The starting design was a 66-residue helical minibinder for which the model found no reliable placement on its target, a tail-completion protein.

Target sequence: MINVRELEEEIKKIIEPTIKGKIFPVYKGEERGEREIDIYIGSLPPDSEKTIIPAITIRVTGAKNTLEQKKLSVLISIGIFSETSEDGYLKICNLTQEIFEKVMEIGVINNRFEILPEAEWNLPEAQPYPYFLGFIDLNIIYEKDYRKDADNWINGGD

Starting binder sequence: NIYEELKEFFLEAFENFAKEQKEKGNKNIREDLISLEDAFKRFFSLFGGDFDDLEKELREIIKEYK

Predicted structure:
Amino acid sequence: MINVRELEEEIKKIIEPTIKGKIFPVYKGEERGEREIDIYIGSLPPDSEKTIIPAITIRVTGAKNTLEQKKLSVLISIGIFSETSEDGYLKICNLTQEIFEKVMEIGVINNRFEILPEAEWNLPEAQPYPYFLGFIDLNIIYEKDYRKDADNWINGGD
Amino acid sequence: NIYEELKEFFLEAFENFAKEQKEKGNKNIREDLISLEDAFKRFFSLFGGDFDDLEKELREIIKEYK
Repeated sequence: MINVRELEEEIKKIIEPTIKGKIFPVYKGEERGEREIDIYIGSLPPDSEKTIIPAITIRVTGAKNTLEQKKLSVLISIGIFSETSEDGYLKICNLTQEIFEKVMEIGVINNRFEILPEAEWNLPEAQPYPYFLGFIDLNIIYEKDYRKDADNWINGGD
Repeated sequence: NIYEELKEFFLEAFENFAKEQKEKGNKNIREDLISLEDAFKRFFSLFGGDFDDLEKELREIIKEYK
């Protein structure tokens, strides 16, 4: 059985260094503030006194079985607030791209989840000003790579 | 409830976007609203929850525009 939570937690750990120390504007009614962006996995957390955005969410959105492997779809969603469309577009574009590139650098997670090169990031054509969204779509295979298991028997390594 | 907060948040943003685009004379408001609904749906997919209620409200708004 695939531990979806494990995959989501590991992706969170990969993203955390990228966003650490980055401060984003917050809008709550008439009040303004700023805080670090939050990362949520699986379902959103219970009630909180703070606003949801700025946020990153990570979720396994589906799975497909093949003859030899299970393919997982992962969605990373990014939402920020900005007072202007130009600043908001630039920030969401840069943040989404930076996270995408960081995740794609990893390749294999926990020796069991392989991040496939068929991945993309995108922004909606229309952004819901003053909120700006970005999306990352990953494809991940989960299998005990028969070759990796055989390497343990034959070579004692990769 | 975070789900309800996020729903209200996006509904307000959706309505404000539609009003602003109409004031700007956007000829493609309906297509832009559909695109925005798709973005919200993708963002909400993380909840596994009932996006249908929000989708229903968004579609009623879309019907008000050509």

All structures, and the effect of every substitution, came from computational prediction rather than measurement. Each step altered the incumbent, meaning the best design up to that point.

Step 1 made F43V in the binder's second helix, where the uncertain pose left the phenylalanine without assignable partners. The variant ranked lower and was dropped. It had no dependable placement either, so contacts could not explain the cost of trading an aromatic ring for a small branched side chain.

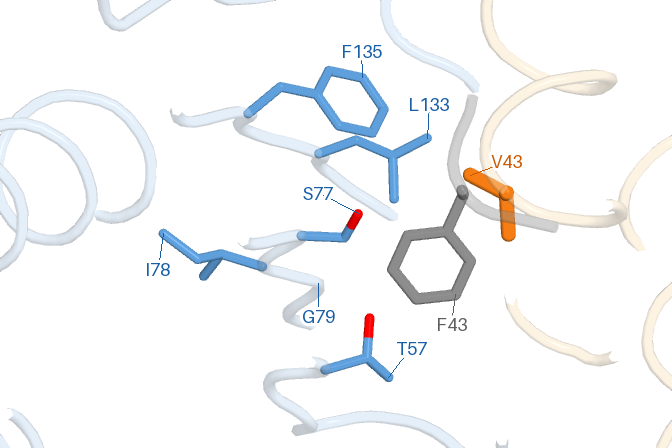
F43V is shown with the old side chain in gray, the new one in orange, and target residues including S77, G79, L133 and F135 in blue. In every panel, a dashed line is a polar contact in that particular model; the description keeps to bonds found in a majority of the models.

Step 2 tried F43E on the same unplaced phenylalanine. This was predicted to be deleterious, and the pose stayed unresolved. Together with the valine result, it suggested that the position preferred a large nonpolar group.

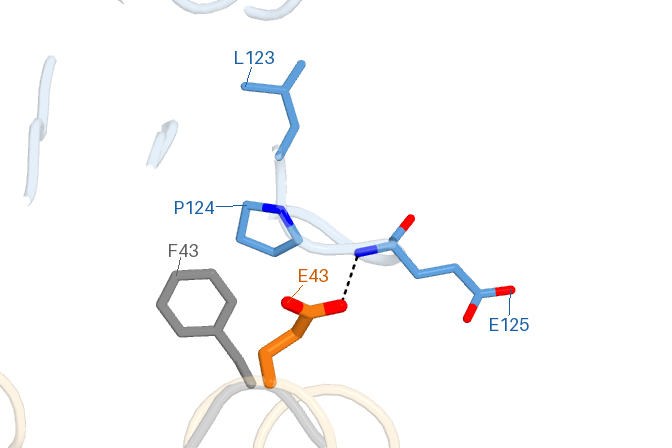
F43E appears beside target L123, P124 and E125, with the old binder superposed on the new pose.

Step 3 introduced N1T at the binder's amino terminus, whose contacts were likewise unknown. The ranking hardly moved, and the starting design remained the incumbent. Exchanging one small polar residue for another did not settle the binder on the target.

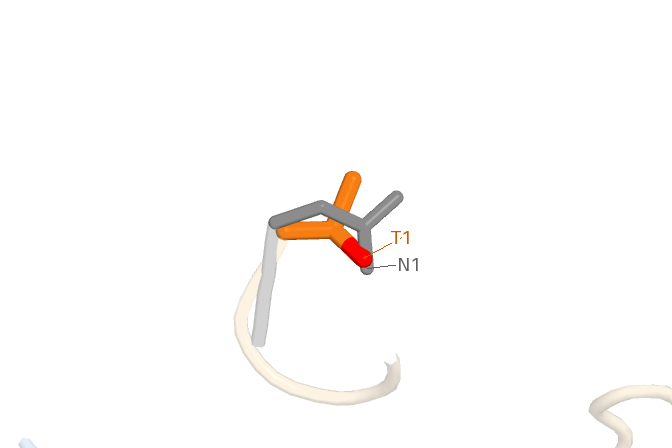
N1T is shown with the old binder overlaid on the new pose and no target residue near enough to draw.

Step 4, F17Y, added a hydroxyl to a first-helix ring with no established partner. It was predicted to be neutral and was not kept. Placement was still uncertain, so little could be learned about the ring's surroundings.

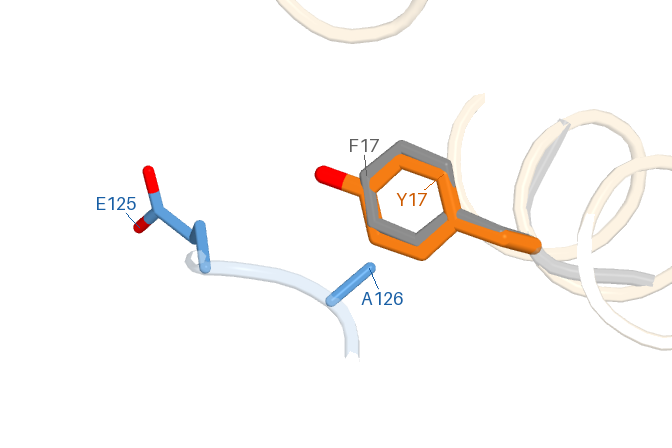
F17Y is drawn near target E125 and A126, with the old binder aligned to the new pose.

Step 5 reversed a charge in the second helix with R42E, at an arginine whose contacts could not be assigned. The variant underperformed the starting design in silico. No trustworthy pose emerged, although a preference for positive over negative charge was one possible reading.

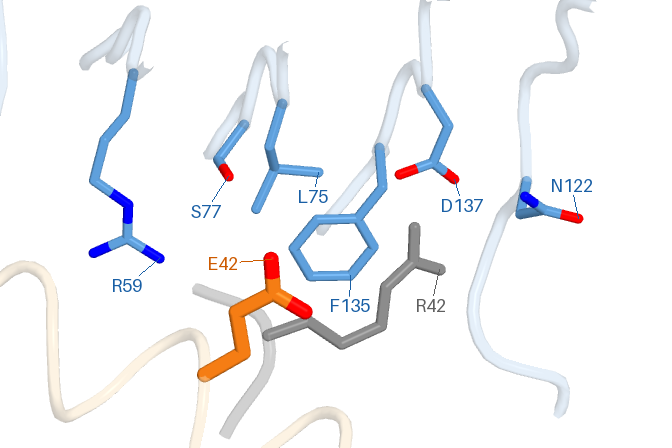
R42E is shown among target residues including R59, L75, F135 and D137.

Step 6 replaced the same arginine with an aromatic residue, R42F. It ranked lower and was discarded. The binder again lacked a defined position, and nonpolar bulk appeared to be a poor replacement for the basic side chain.

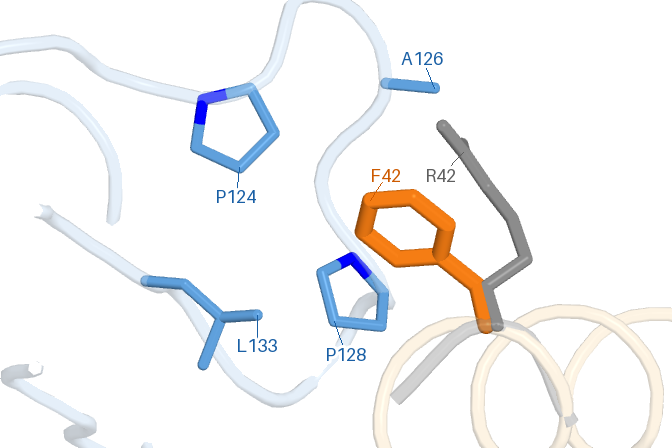
R42F appears with target P124, A126, P128 and L133, the old binder superposed on the new pose.

Step 7, R42K, kept the positive charge of that unplaced arginine on a slimmer side chain. The variant ranked far higher and became the incumbent. The binder now took a well-defined pose, with K42 lying against target L75 and F135 and forming a salt bridge to target D137. Lysine plausibly suited this patch of strands by offering a flexible hydrocarbon stem to the nonpolar residues and a charged tip to the aspartate. Glutamate and phenylalanine lacked that positive tip, while arginine's broader head may have fitted less well.

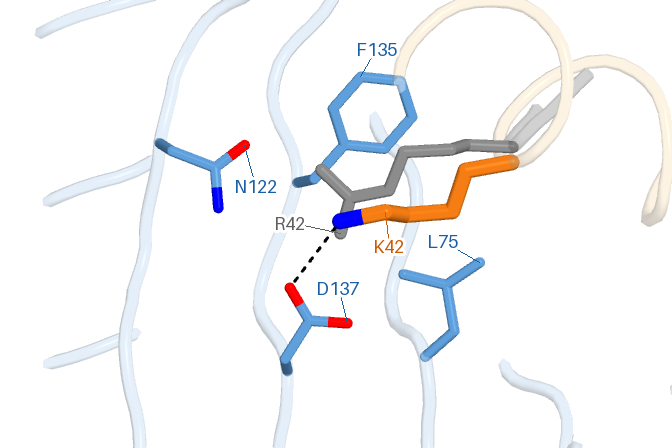
R42K is drawn with target L75, N122, F135 and D137.

Step 8 made A13I in the first helix, where alanine rested on target P128. The substitution was predicted to be strongly deleterious and was rejected. The defined pose disappeared, probably because the helix lay too close to the proline to admit a larger group.

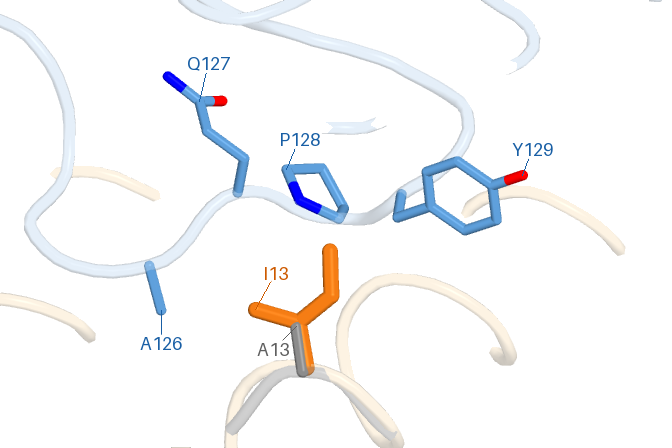
A13I is shown by target A126, Q127, P128 and Y129, with the variant overlaid on the incumbent's pose.

Step 9 tested S45V at a second-helix serine that shared a backbone hydrogen bond with target R59. It ranked about level with the incumbent, so serine stayed. Valine only grazed R59, which suggested that the hydrogen bond had contributed little.

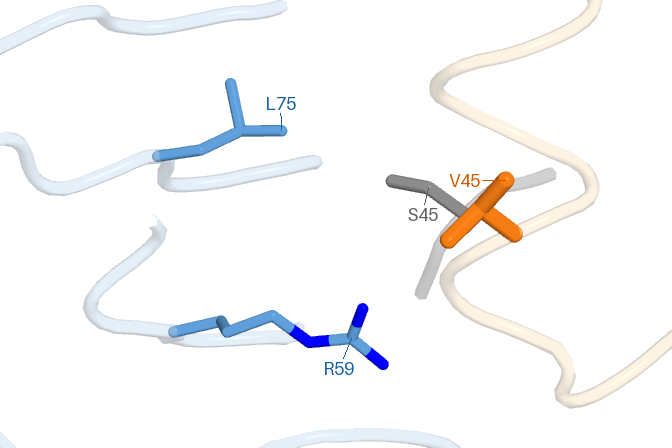
S45V appears next to target R59 and L75.

Step 10 applied L46V to the neighboring leucine, which contacted target T57. The variant underperformed by a wide margin in silico and was set aside. It could no longer be placed reliably. Valine branches right beside the backbone, a shape that may have strained the helix or sat awkwardly against the target's strands.

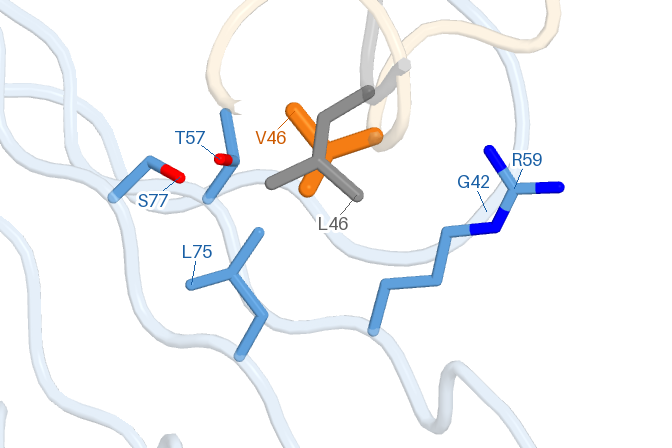
L46V is drawn with target G42, T57, R59, L75 and S77.

Step 11 returned to the alanine facing target P128 with A13V. This ranked far lower, and alanine was retained. As with isoleucine, the pose was lost, supporting the inference that the site had little tolerance for added, branched bulk.

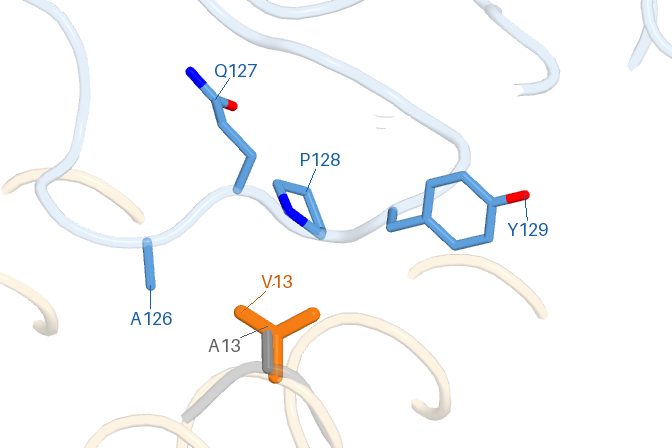
A13V is shown beside target A126 through Y129, with the variant aligned to the incumbent's pose.

Step 12, F9A, removed a first-helix ring that leaned on target P130 and Y131. It was predicted to be beneficial and was carried forward. A9 now touched target P128, binder I2 moved from target E49 to Y131, and binder D32 no longer sat near the similarly charged target E125. A smaller residue may have let the helix settle more comfortably against the proline-rich loop, though the accompanying changes could also have helped.

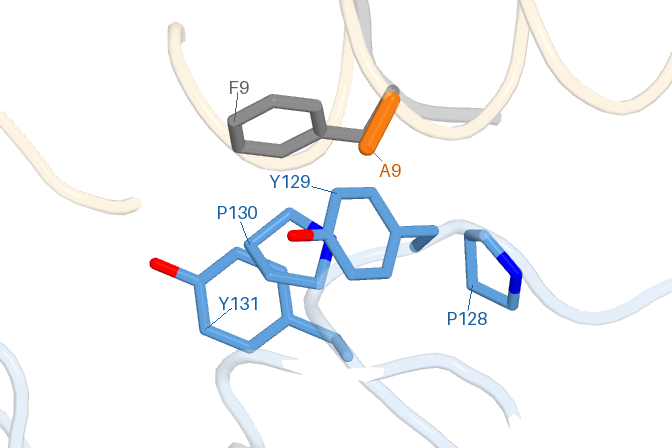
F9A appears with target P128, Y129, P130 and Y131.

Step 13 made A9W at the new alanine, which sat against target P128. The variant ranked far below the incumbent and was dropped. Tryptophan spread across target Y129, P130 and Y131, while binder I2 lost its contact with Y131. The order of alanine, then phenylalanine, then tryptophan suggested that bulk here held the helix out of position, even when the ring itself found partners.

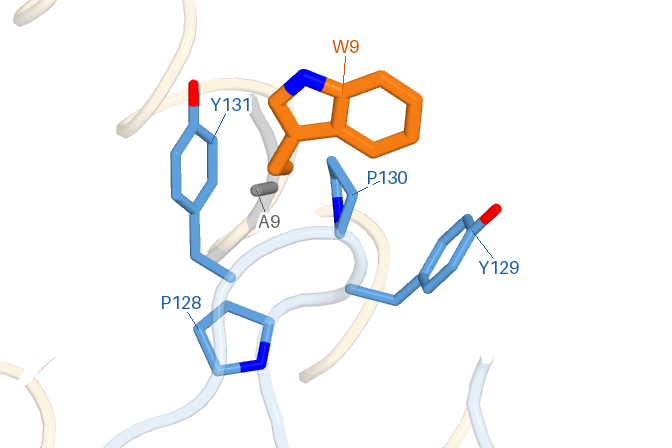
A9W is drawn against target P128 through Y131.

Step 14 introduced L6F at a first-helix leucine touching target I53 and Y131. It underperformed in silico, leaving leucine in place. Phenylalanine kept those partners, but binder I2 parted from target Y131 and binder F43 from target G79. The larger, stiffer side chain seemed to disturb packing on both helices.

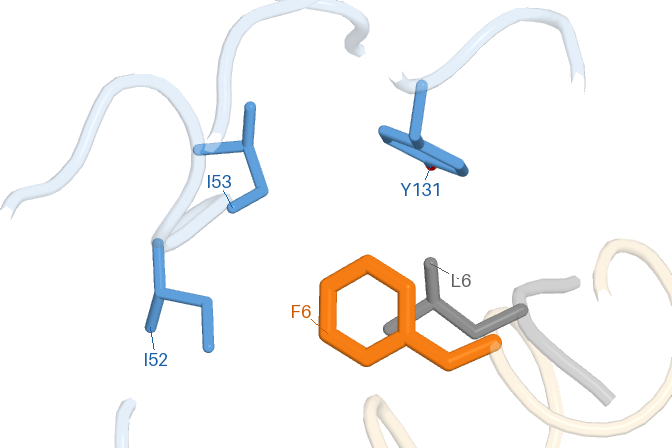
L6F is shown with target I52, I53 and Y131.

Step 15 tried K42L. In this incumbent's model, the lysine lay on target L75 and F135, without the salt bridge seen earlier. The substitution was predicted to be deleterious and was not adopted. Leucine preserved the nonpolar contacts, while binder D32 came close to target E125 again. That repulsion, or the loss of positive charge in the vicinity of target D137, may have accounted for the decline.

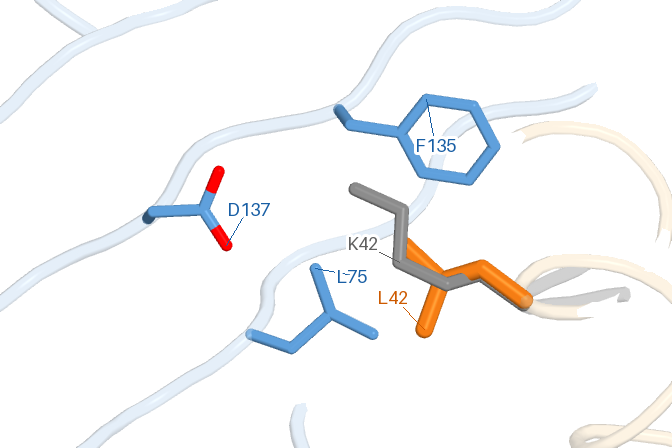
K42L appears alongside target L75, F135 and D137.

Step 16 made L46G, at a leucine that by then contacted target L44, T57 and S77 and shared a main-chain hydrogen bond with L44. The variant greatly outperformed the incumbent in silico and replaced it. Glycine only brushed target T57 and R59, and the binder shifted. Binder Y3 gained target L44, binder L6 exchanged target Y131 for I52, binder A9 moved from target P128 to Y131, and binder I2 left Y131. Removing the side chain probably allowed a seating that both leucine and valine obstructed, outweighing glycine's usual cost in a helix.

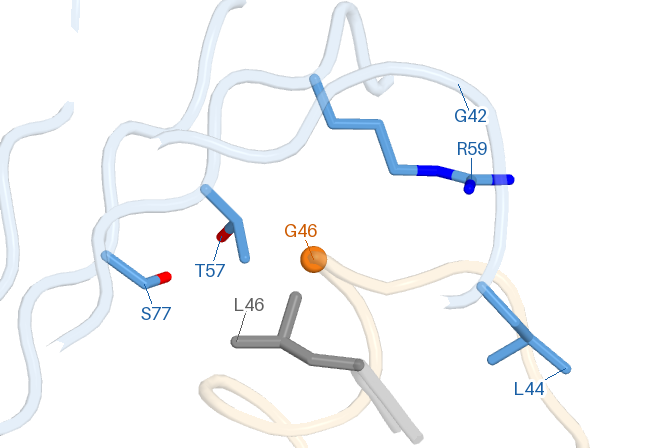
L46G is drawn with target G42, L44, T57, R59 and S77.

Step 17 tested I2K at the start of the first helix, where isoleucine met target P45 and I52. The predicted effect was neutral, and the incumbent stood. Lysine still touched target I52 and reached E49 and K50 in place of P45. Its long stem may have substituted adequately for isoleucine at this edge of the interface.

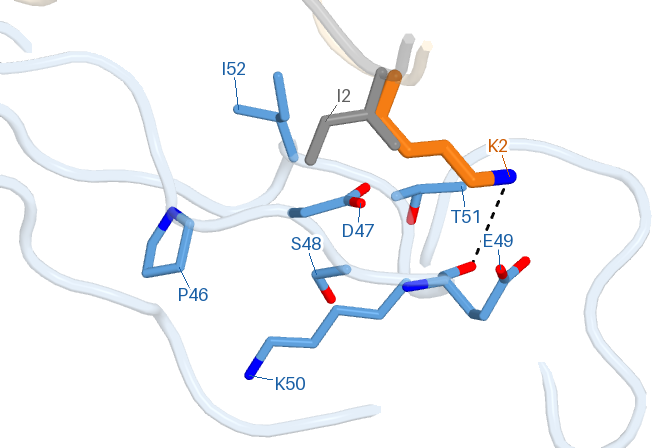
I2K is shown along the target loop from P46 to I52.

Step 18, N1R, changed the terminal asparagine, which made only glancing contact with target D47. It ranked far lower and was rejected. Arginine found no consistent partner, and target L133 lost contact with binder F10 while gaining binder F40. These modest rearrangements did not clearly explain so large a drop.

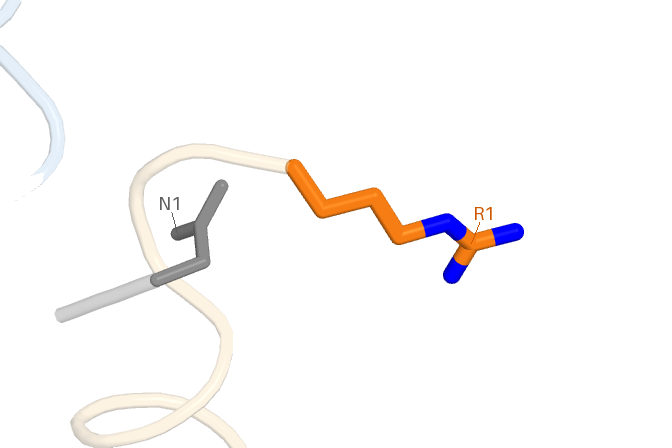
N1R appears with the old binder superposed on the new pose and no target residue within drawing range.

Step 19 made S35E at a second-helix serine with no regular partner on the target. The ranking was essentially unchanged, and the substitution was not retained. Glutamate sat near the negatively charged target E125, while binder L36 gained contact with target A126. The repulsion and the added packing may have offset each other, or both may have been minor.

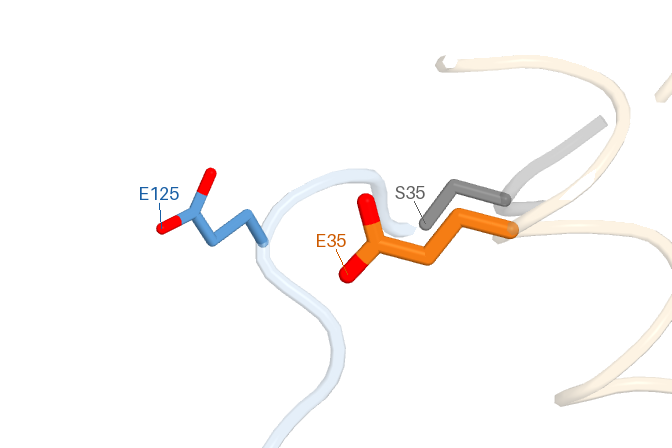
S35E is drawn near target E125.

The best design overall was the incumbent from step 16, F9A+R42K+L46G, which ranked far above the start and had a confidently predicted interface.

Final binder sequence: NIYEELKEAFLEAFENFAKEQKEKGNKNIREDLISLEDAFKKFFSGFGGDFDDLEKELREIIKEYK

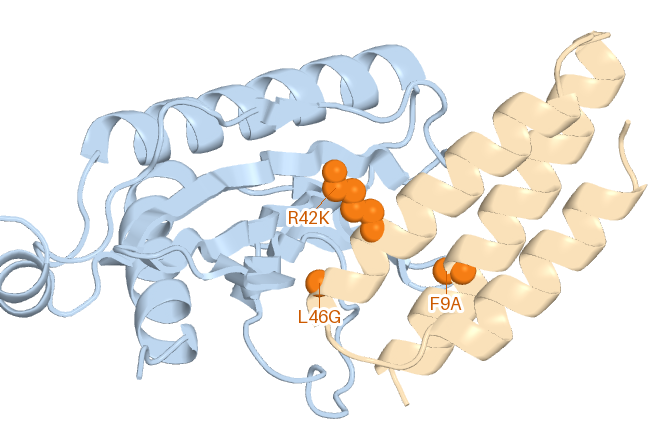
The whole final complex is shown with the target in pale blue, the binder in pale orange, and the side chains that differ from the start as orange spheres.

The predictions favored a binder that laid a mostly nonpolar, two-helix face across the target's strands and adjoining loops. On the second helix, binder F43 sat among target I53, S77, G79, L133 and F135, and its ring was preferred to valine or glutamate, although those comparisons preceded a reliable pose. Binder F47 covered target Y40, P45, I52 and T57. Position 42 did best with lysine, which in the final model combined packing against target L75 and F135 with the salt bridge to D137. Binder L36 and F40 met target P128, and binder A39 met target P124.

On the first helix, binder I2, Y3 and L6 covered the target patch formed by L44, P45, I52 and I53. Binder F10 reached target I53, Y131 and L133, and binder F17 touched target A126. The roles of binder Y3, F10, L36, A39, F40 and F47 rested on modelled contacts alone, since none was substituted.

Between the large side chains, the predictions favored small ones: alanine at binder positions 9 and 13, against target Y131 and P128, and glycine at 46, opposite target T57 and R59. The substitutions tried at binder positions 2, 17, 35 and 45 made little difference. The choices to avoid, by the same predictions, were aromatic rings at 6 and 9, valine or isoleucine at 13, leucine and especially valine at 46, arginine at 1, and arginine, acidic or purely nonpolar residues in place of the lysine at 42.